# Mutating an antibody against a Devosia DUF306 protein

The target is a DUF306 domain-containing protein from unclassified Devosia, possibly just one domain of it.

Target sequence: MSLRSLPLVCLLAIATASPAFAGGSLLYGNWALEELRDGVVTPGVRTTLQVEPDGRASGSGGCNSFGGGVTINDNALQFTDIAWTEMACEPATMAQEASFFAVLAATVKFHAEPGVLVLIDSAGSKLATLRAL

Starting antibody Fv: VH: DVQLQESGPSLVKPSQTLSLTCSVTGDSITSDYWSWIRKFPGNRLEYMGYVDDDGDAFYNPSLKSRISITRDTSKNQYYLDLNSVTTEDTATYYCANQNFNYWGQGTLVTVSA VL: DIVLTQSPATLSVTPGNSVSLSCRASQSGIMAIHWYQQKSHESPRLLIKYNAFLLSGIPSRFSGSGSGTDFTLSINSVETEDFGMYFCQQQNGNRYTFGGGTKLEIK

Modelled complex:
Amino acid sequence: MSLRSLPLVCLLAIATASPAFAGGSLLYGNWALEELRDGVVTPGVRTTLQVEPDGRASGSGGCNSFGGGVTINDNALQFTDIAWTEMACEPATMAQEASFFAVLAATVKFHAEPGVLVLIDSAGSKLATLRAL
Amino acid sequence: DVQLQESGPSLVKPSQTLSLTCSVTGDSITSDYWSWIRKFPGNRLEYMGYVDDDGDAFYNPSLKSRISITRDTSKNQYYLDLNSVTTEDTATYYCANQNFNYWGQGTLVTVSA
Amino acid sequence: DIVLTQSPATLSVTPGNSVSLSCRASQSGIMAIHWYQQKSHESPRLLIKYNAFLLSGIPSRFSGSGSGTDFTLSINSVETEDFGMYFCQQQNGNRYTFGGGTKLEIK
């Protein structure tokens, strides 16, 4: 049986009015992708990330939902065991999703401020900027 | 499980139209985007184009004047037509889905006088 | 279109040794490279998605890395079933491109 026959249109996530948390806890919450260093964020394509205090990460790449774990130590951040659904969407949506999943794979650090999350690679370069939902 | 199978002639004369069929089983062709890719002698891969879930086609600009990709949802098949072929169109032709995790076995088409 | 340049074109290796295959993008703006293996008389087989995520069923001796314009597929302790062609691939909008390939062959 193929799950790829079920198009998962990237619907707007139900907005929950949750403010970003302070300090290391600023990472926990719901985030929307705003900017990619290497890639295009297409208007109307919603990429989201939820980071929970229990070490879970989940969201949407734009087309496909994903889930997995995250390890956090001070400003160090590593996404682990990420898995995704295999739905097909418009090519621009799939390209943004692919770029975002690559960001997850390359992330080793983060910087968080109220309402802003920056994911950072091993060279100290910004990979992506996300904004609180 | 999704399977793709190319079929069509193995020999085409220059200036004719190369026509191939991809038969899809295990999934509906309306639930994905379906591509044609070819591999030249010397192992270079070229993406040719796709047909989307609404039946609209998009083509590599280098082929746009000669290529047509269509589908028949009742047969669960999609098609490649490449017009005005030359010996430089000799290649192994593959069908594949959008994410390239399912490929046909490939079919060698030789363009020769 | 974004051009992917793979090097070397041919890599000869004795089984048991480790190798690295390069894929370089002609411009920045690509985060995601996917890697395929193609053995003789077979269709391409997806190994790695999104630079570094190894697909289920692919041996752990395969790994991917890289960012920006430079990407690498590594094979630790090459086995005889690993010989064949390796391709990288990217998507930019509705434009898909493949690298020219690296042939991995027995030394």

Every structure and outcome here comes from a computer model, with nothing measured in the lab. Antibody residues carry H: (heavy) or L: (light) and are numbered sequentially along each chain; unprefixed residues are the target's.

## What does H:p.Ser28Asp/L:p.Ala52Leu do?

This mutant is predicted to bind far more weakly than the starting design, which remains the incumbent. H:Ser28 makes no steady contact, and L:Ala52 in CDR-L2 only grazes Ala105. Leucine may be too bulky there, but the mutant has no reliable pose to show it.

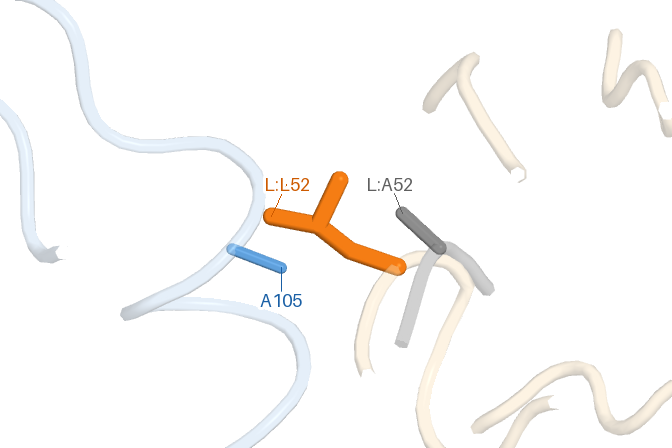
L:p.Ala52Leu beside Ala105, with the old side chain gray, the new one orange and the target blue. Dashes in these pictures mark polar contacts in a single prediction; the text counts only contacts that most of the models share.

## How does H:p.Asn97Trp/L:p.Ser28Thr/L:p.Ala32Phe fare?

It underperforms badly in silico, and the model cannot place it confidently. Of the original residues only L:Ala32, in CDR-L1, holds a steady contact, resting on helical Ala98. A phenyl ring could crowd that spot, though the new tryptophan might also be responsible.

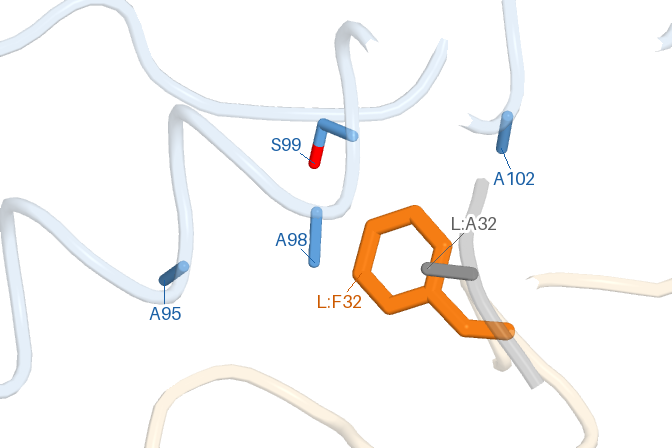
L:p.Ala32Phe with Ala95, Ala98, Ser99 and Ala102.

## What about H:p.Ser31Gln/L:p.Tyr50Thr?

The pair is predicted to be very harmful, leaving no dependable pose. H:Ser31 merely brushes Arg4 and Ala88, whereas L:Tyr50 in CDR-L2 covers Trp84, Ala98, Phe101 and Ala102. Threonine probably cannot span that hydrophobic patch.

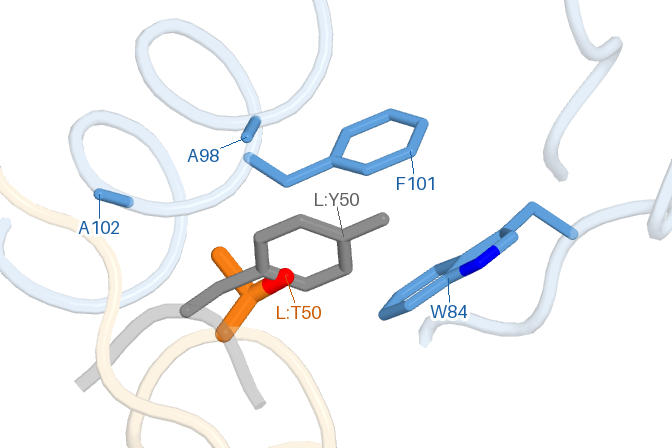
L:p.Tyr50Thr with Trp84, Ala98, Phe101 and Ala102.

## What comes of H:p.Asp27Phe/L:p.Lys49Phe?

The result is a much poorer predicted binder, again with an uncertain pose. H:Asp27 in CDR-H1 forms a salt bridge with Arg4, which phenylalanine cannot do. Framework residue L:Lys49, lightly touching Trp84, also loses its charge, and either change could matter.

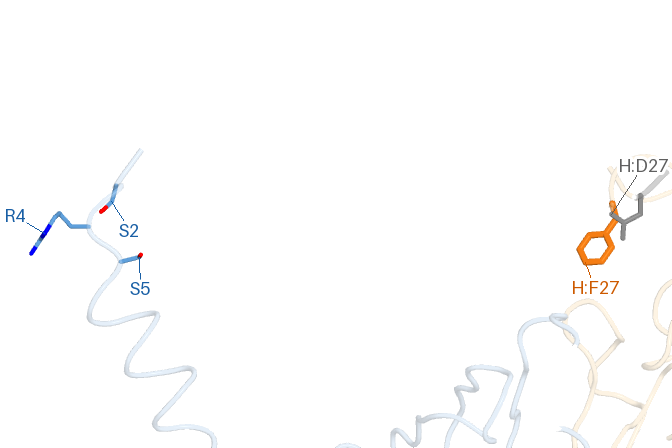
H:p.Asp27Phe with Ser2, Arg4 and Ser5.

## How does L:p.Leu54Arg/L:p.Gln91Met compare?

It is predicted to bind more tightly and becomes the incumbent. In CDR-L3, L:Gln91 hydrogen-bonds to the Pro91 backbone and lies against Ala95; methionine only skims Ala95. L:54 makes no steady contact either way.

Elsewhere, L:Lys49 gains a salt bridge to Glu86. That may outweigh H:Tyr33 leaving Pro91 and H:Asp52 nearing the like-charged Glu90, but neither mutation can be credited alone.

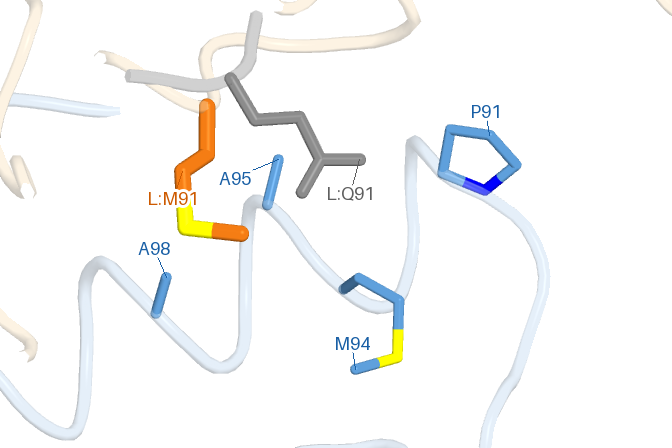
L:p.Gln91Met with Pro91, Met94, Ala95 and Ala98.

## What happens with H:p.Gln98His/L:p.Asn92Asp?

This mutant underperforms the incumbent in silico. H:Gln98 in CDR-H3 sits against Ala88 and hydrogen-bonds to the Cys89 backbone. Histidine keeps neither contact, and neighboring H:Asn99 loses a hydrogen bond to Glu86. With L:92 making no steady contact before or after, the loosened CDR-H3 is the likelier cause.

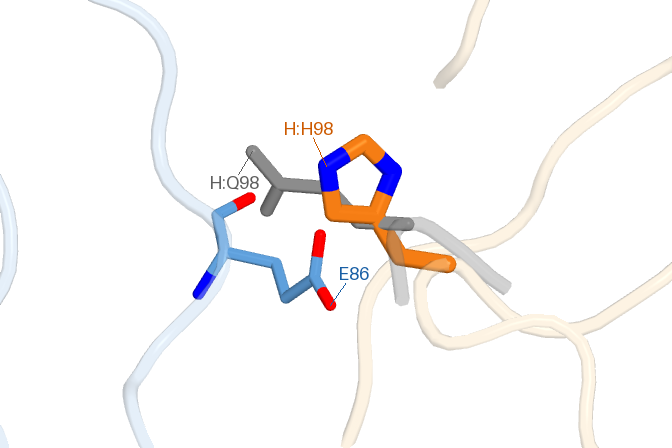
H:p.Gln98His near Glu86, with the old binder laid onto the new pose.

## Where does H:p.Asp32Lys/L:p.Ile30Gly/L:p.Asn92Asp lead?

It gives a poorer predicted binder. H:32 trades a glancing contact with Ala88 for one with Glu86, forming no salt bridge. L:30 swaps a light touch on Asp38 for a backbone hydrogen bond to Ser99, and L:Asp92 grazes Ala95. Despite some new packing elsewhere, H:Tyr33 loses its packing and backbone hydrogen bond at Glu90 and H:Tyr50 leaves Pro91, which may explain the decline.

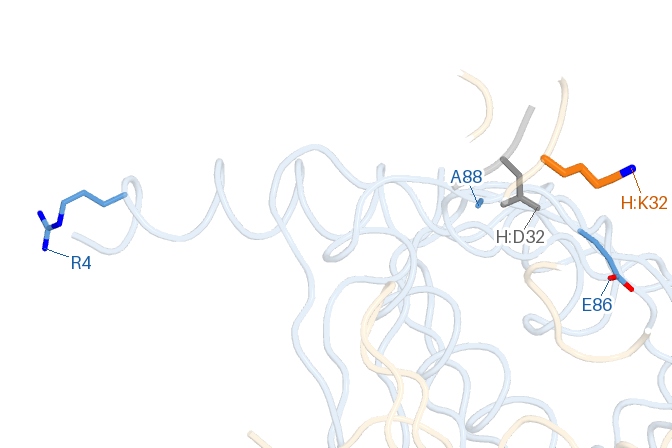
H:p.Asp32Lys with Arg4, Glu86 and Ala88.

## What does H:p.Ser31Thr/H:p.Tyr33Asn change?

Predicted binding is far weaker, and no trustworthy pose emerges. Both sites are in CDR-H1. H:Ser31 has no steady contact in the incumbent, but H:Tyr33 lies along Ala88, Cys89 and Glu90, hydrogen-bonding to the last. Asparagine is probably too short to replace it.

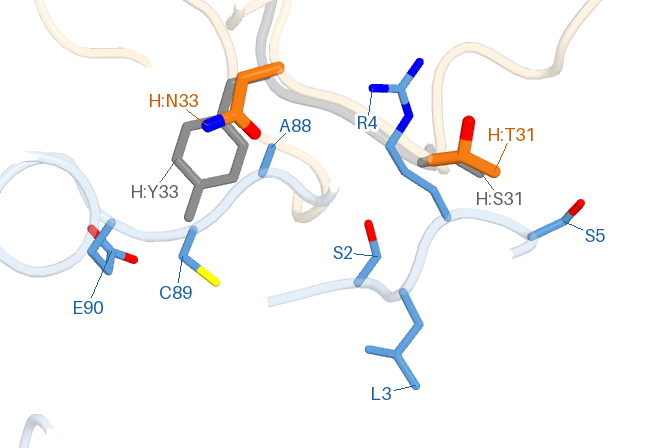
H:p.Ser31Thr/H:p.Tyr33Asn laid onto the incumbent's pose, with Arg4, Ala88, Cys89 and Glu90.

## How does H:p.Asp53Tyr/L:p.Ile30Gly/L:p.Asn94Tyr perform?

It underperforms by a wide margin in silico. In CDR-H2, H:Tyr53 reaches Ala88 and hydrogen-bonds to its backbone, where aspartate had no steady contact. L:30 still brushes Asp38, and L:94 still rests on Pro91. These contacts do not explain the drop.

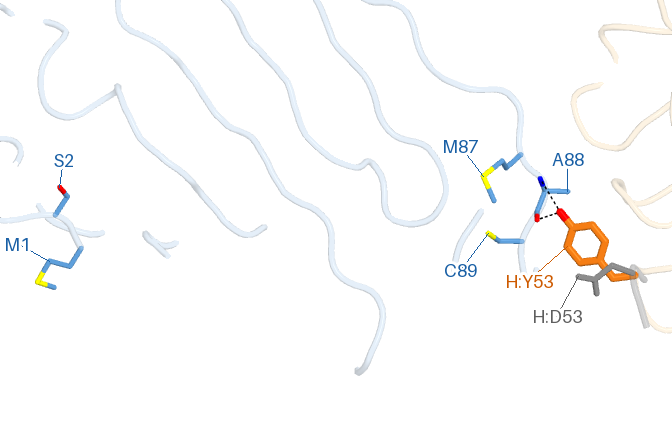
H:p.Asp53Tyr with Met87, Ala88 and Cys89.

## What is the effect of H:p.Tyr33Trp/L:p.Met31Thr?

The pair is predicted to be harmful. Tryptophan extends the packing of H:33 to Pro91 but lacks tyrosine's hydrogen bonds to Glu90. H:Tyr50 also loses Pro91, and H:Gln98 its bond to Cys89, so the larger ring may displace its neighbors. In CDR-L1, L:31 exchanges Asp38, Ser99 and Val103 for Ala95, which could contribute too.

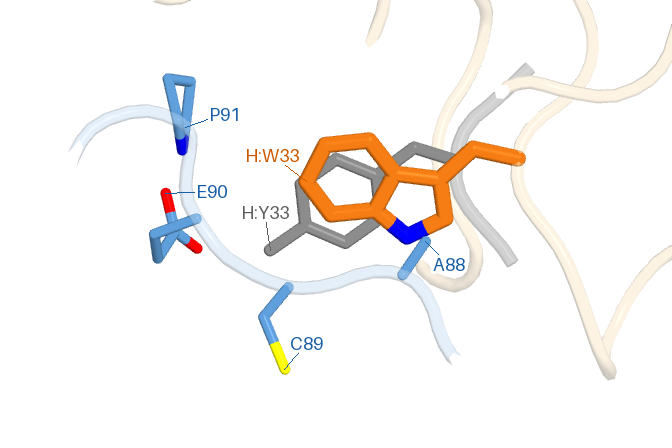
H:p.Tyr33Trp with Ala88, Cys89, Glu90 and Pro91.

## What about H:p.Asp53Tyr/L:p.Met31Gly/L:p.Asn92Asp?

This combination outperforms the incumbent in silico and replaces it. H:Tyr53 again packs against Ala88 and bonds to its backbone, while L:Asp92 has no steady contact. Glycine at L:31 only skims the surface around Asp38 and Ser99, but L:Gly29 gains a backbone-to-backbone hydrogen bond with Gly39. Removing methionine's bulk may let the loops approach.

L:Met91 also settles on Ala95, while L:Asn94 slips off Pro91. Since the other two mutations have appeared in weaker mutants, context evidently matters.

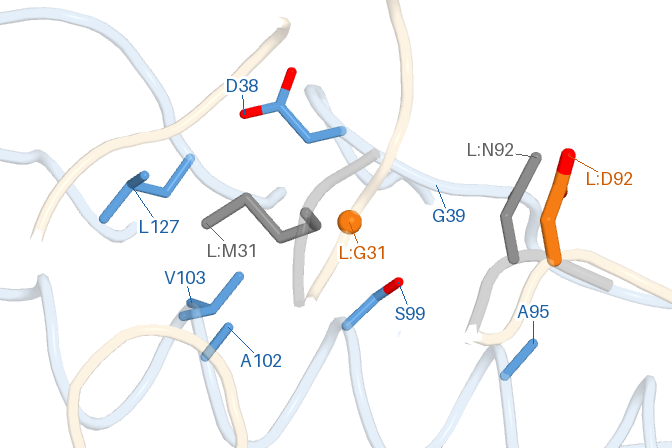
L:p.Met31Gly/L:p.Asn92Asp with Asp38, Gly39, Ala95 and Ser99.

## How does H:p.Tyr33Val/H:p.Asn99Gly fare?

It is a much poorer predicted binder. Valine keeps Ala88 but loses Cys89 and the Glu90 backbone bond. Glycine gives up the hydrogen bonds from H:Asn99 to the Glu86 and Met87 backbone. H:Tyr50 and H:Tyr53 let go too, and a new bond from L:Ser67 to Arg37 apparently cannot compensate.

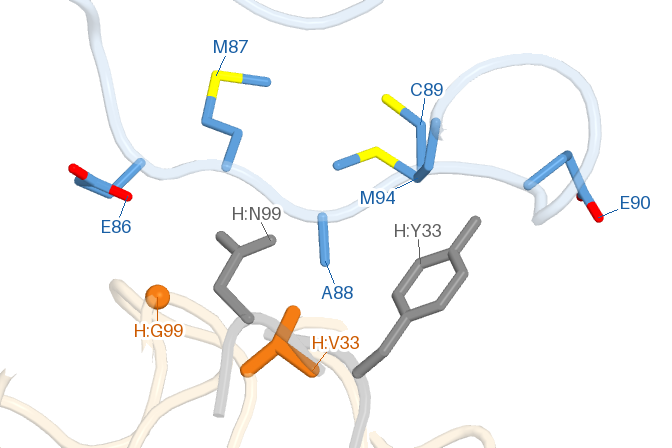
H:p.Tyr33Val/H:p.Asn99Gly with Glu86, Met87, Ala88, Cys89 and Glu90.

## What comes of H:p.Asn99Arg/H:p.Tyr102Glu/L:p.Asp92Met?

The mutant is predicted to bind more tightly and takes over as incumbent. H:Arg99 drops the Met87 bond but keeps the one to the Glu86 backbone, adding packing and a salt bridge with that glutamate. A long, positive side chain suits this acidic spot and plausibly drives the gain, though it is not tested alone.

H:102 has no steady contact either way, L:Met92 grazes Val40 and Ala95, and L:Met91 shifts from Met94 and Ala95 to Ala98.

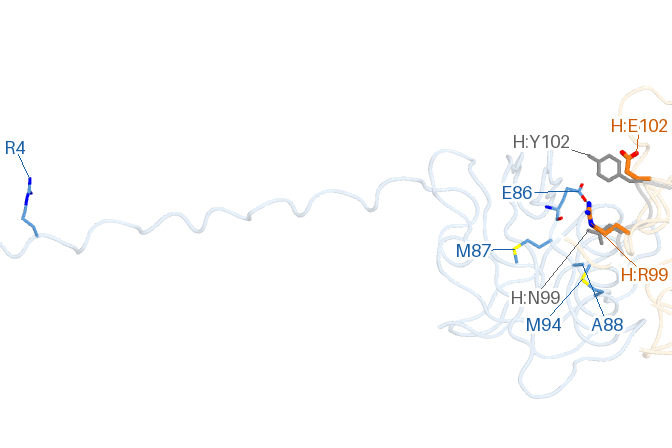
H:p.Asn99Arg/H:p.Tyr102Glu with Arg4, Glu86 and Met87.

## What does L:p.Ile30Gly/L:p.Leu55Met/L:p.Asn94Tyr do?

Together these are predicted to be harmful. L:94 stays on Pro91, and L:55 remains without steady contact. L:Gly30 bonds through its backbone to Ser99, and L:Ser28 and L:Gly68 bond to Asp38. However, the L:Gly29 bond to Gly39 disappears and L:Tyr50 loses Ala102, so CDR-L1 may be settling less favorably.

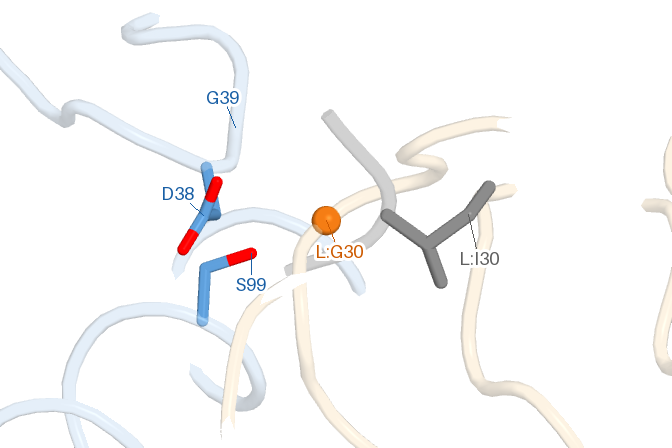
L:p.Ile30Gly with Asp38, Gly39 and Ser99.

## How does L:p.Gly31Leu/L:p.Met92Asp/L:p.Asn94Tyr compare?

It is predicted to bind far more weakly. Leucine presses on Gly39 and Ser99, and the L:Gly29 backbone bond is lost, consistent with bulk at L:31 holding the loops apart. L:Asp92 no longer reaches Val40, and L:Tyr94 only brushes Pro91, so the blame may be shared.

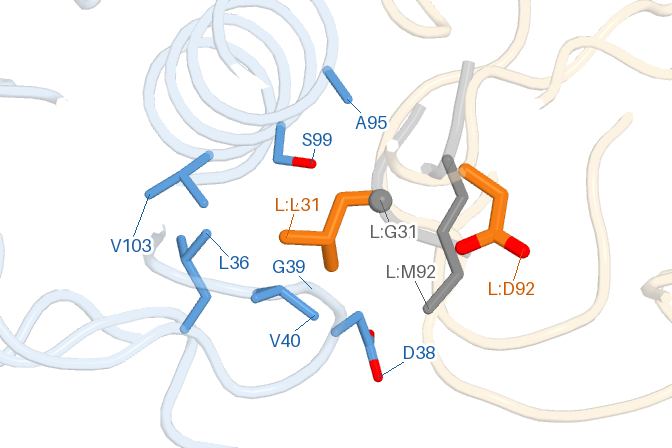
L:p.Gly31Leu/L:p.Met92Asp with Gly39, Val40, Ala95 and Ser99.

## What happens with H:p.Tyr33Val/H:p.Arg99Gly/L:p.Asn94Tyr?

This mutant underperforms severely in silico. The pose shifts, H:33 leaves Ala88 and Cys89, and H:99 loses its grip on Glu86, salt bridge included. H:Tyr50 and H:Tyr53 also detach. L:Tyr94 stays on Pro91 and the light chain gains contacts, but these seem unable to replace the heavy chain's hold.

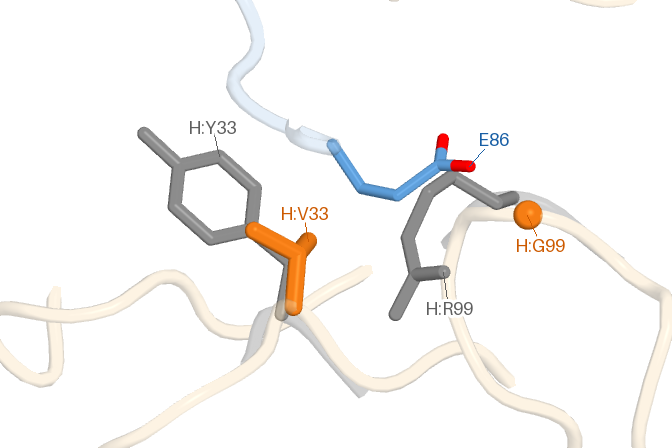
H:p.Tyr33Val/H:p.Arg99Gly near Glu86, with the old binder laid onto the new pose.

## What does this target want?

The best design carries H:p.Asp53Tyr/H:p.Asn99Arg/H:p.Tyr102Glu/L:p.Met31Gly/L:p.Leu54Arg/L:p.Gln91Met/L:p.Asn92Met. It is a far better predicted binder than the start, with a confidently modelled interface.

Final sequence: VH: DVQLQESGPSLVKPSQTLSLTCSVTGDSITSDYWSWIRKFPGNRLEYMGYVDYDGDAFYNPSLKSRISITRDTSKNQYYLDLNSVTTEDTATYYCANQRFNEWGQGTLVTVSA VL: DIVLTQSPATLSVTPGNSVSLSCRASQSGIGAIHWYQQKSHESPRLLIKYNAFRLSGIPSRFSGSGSGTDFTLSINSVETEDFGMYFCQQMMGNRYTFGGGTKLEIK

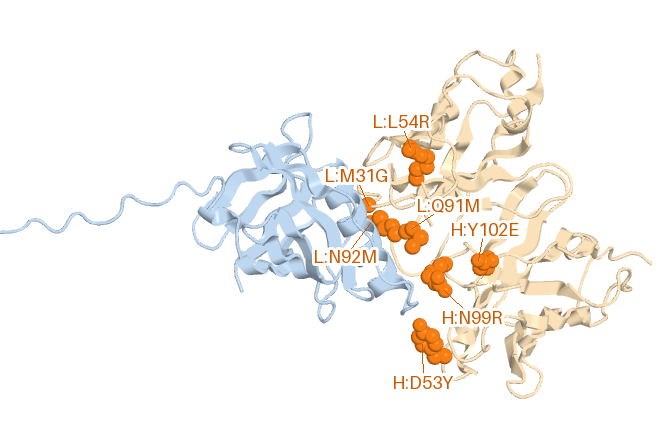
The final complex, with the target pale blue, the binder pale orange and side chains that differ from the start as orange spheres.

The predictions favor aromatic rings at L:Tyr50 and L:Phe53, covering the hydrophobic patch of Ile82, Trp84, Ala98, Phe101, Ala102 and Ala105. Small L:Ala32 and flexible L:Met91 meet Ala98. Glycine at L:31 appears to leave room for L:Gly29 to pair with Gly39.

Along the stretch from Glu86 to Pro91, they favor positive charge at H:Arg99 and L:Lys49 for Glu86. Tyrosines at H:33, H:53 and H:50 cover Ala88, Cys89 and Pro91, with L:Asn94 also on Pro91.

They disfavor replacing H:Tyr33, shrinking L:Tyr50, stripping H:99 to glycine and placing bulk at L:31 or L:32. Every mutant with L:Gly30 or L:Tyr94 also underperforms in silico. Because all mutations are tested in groups, each of these preferences is an inference.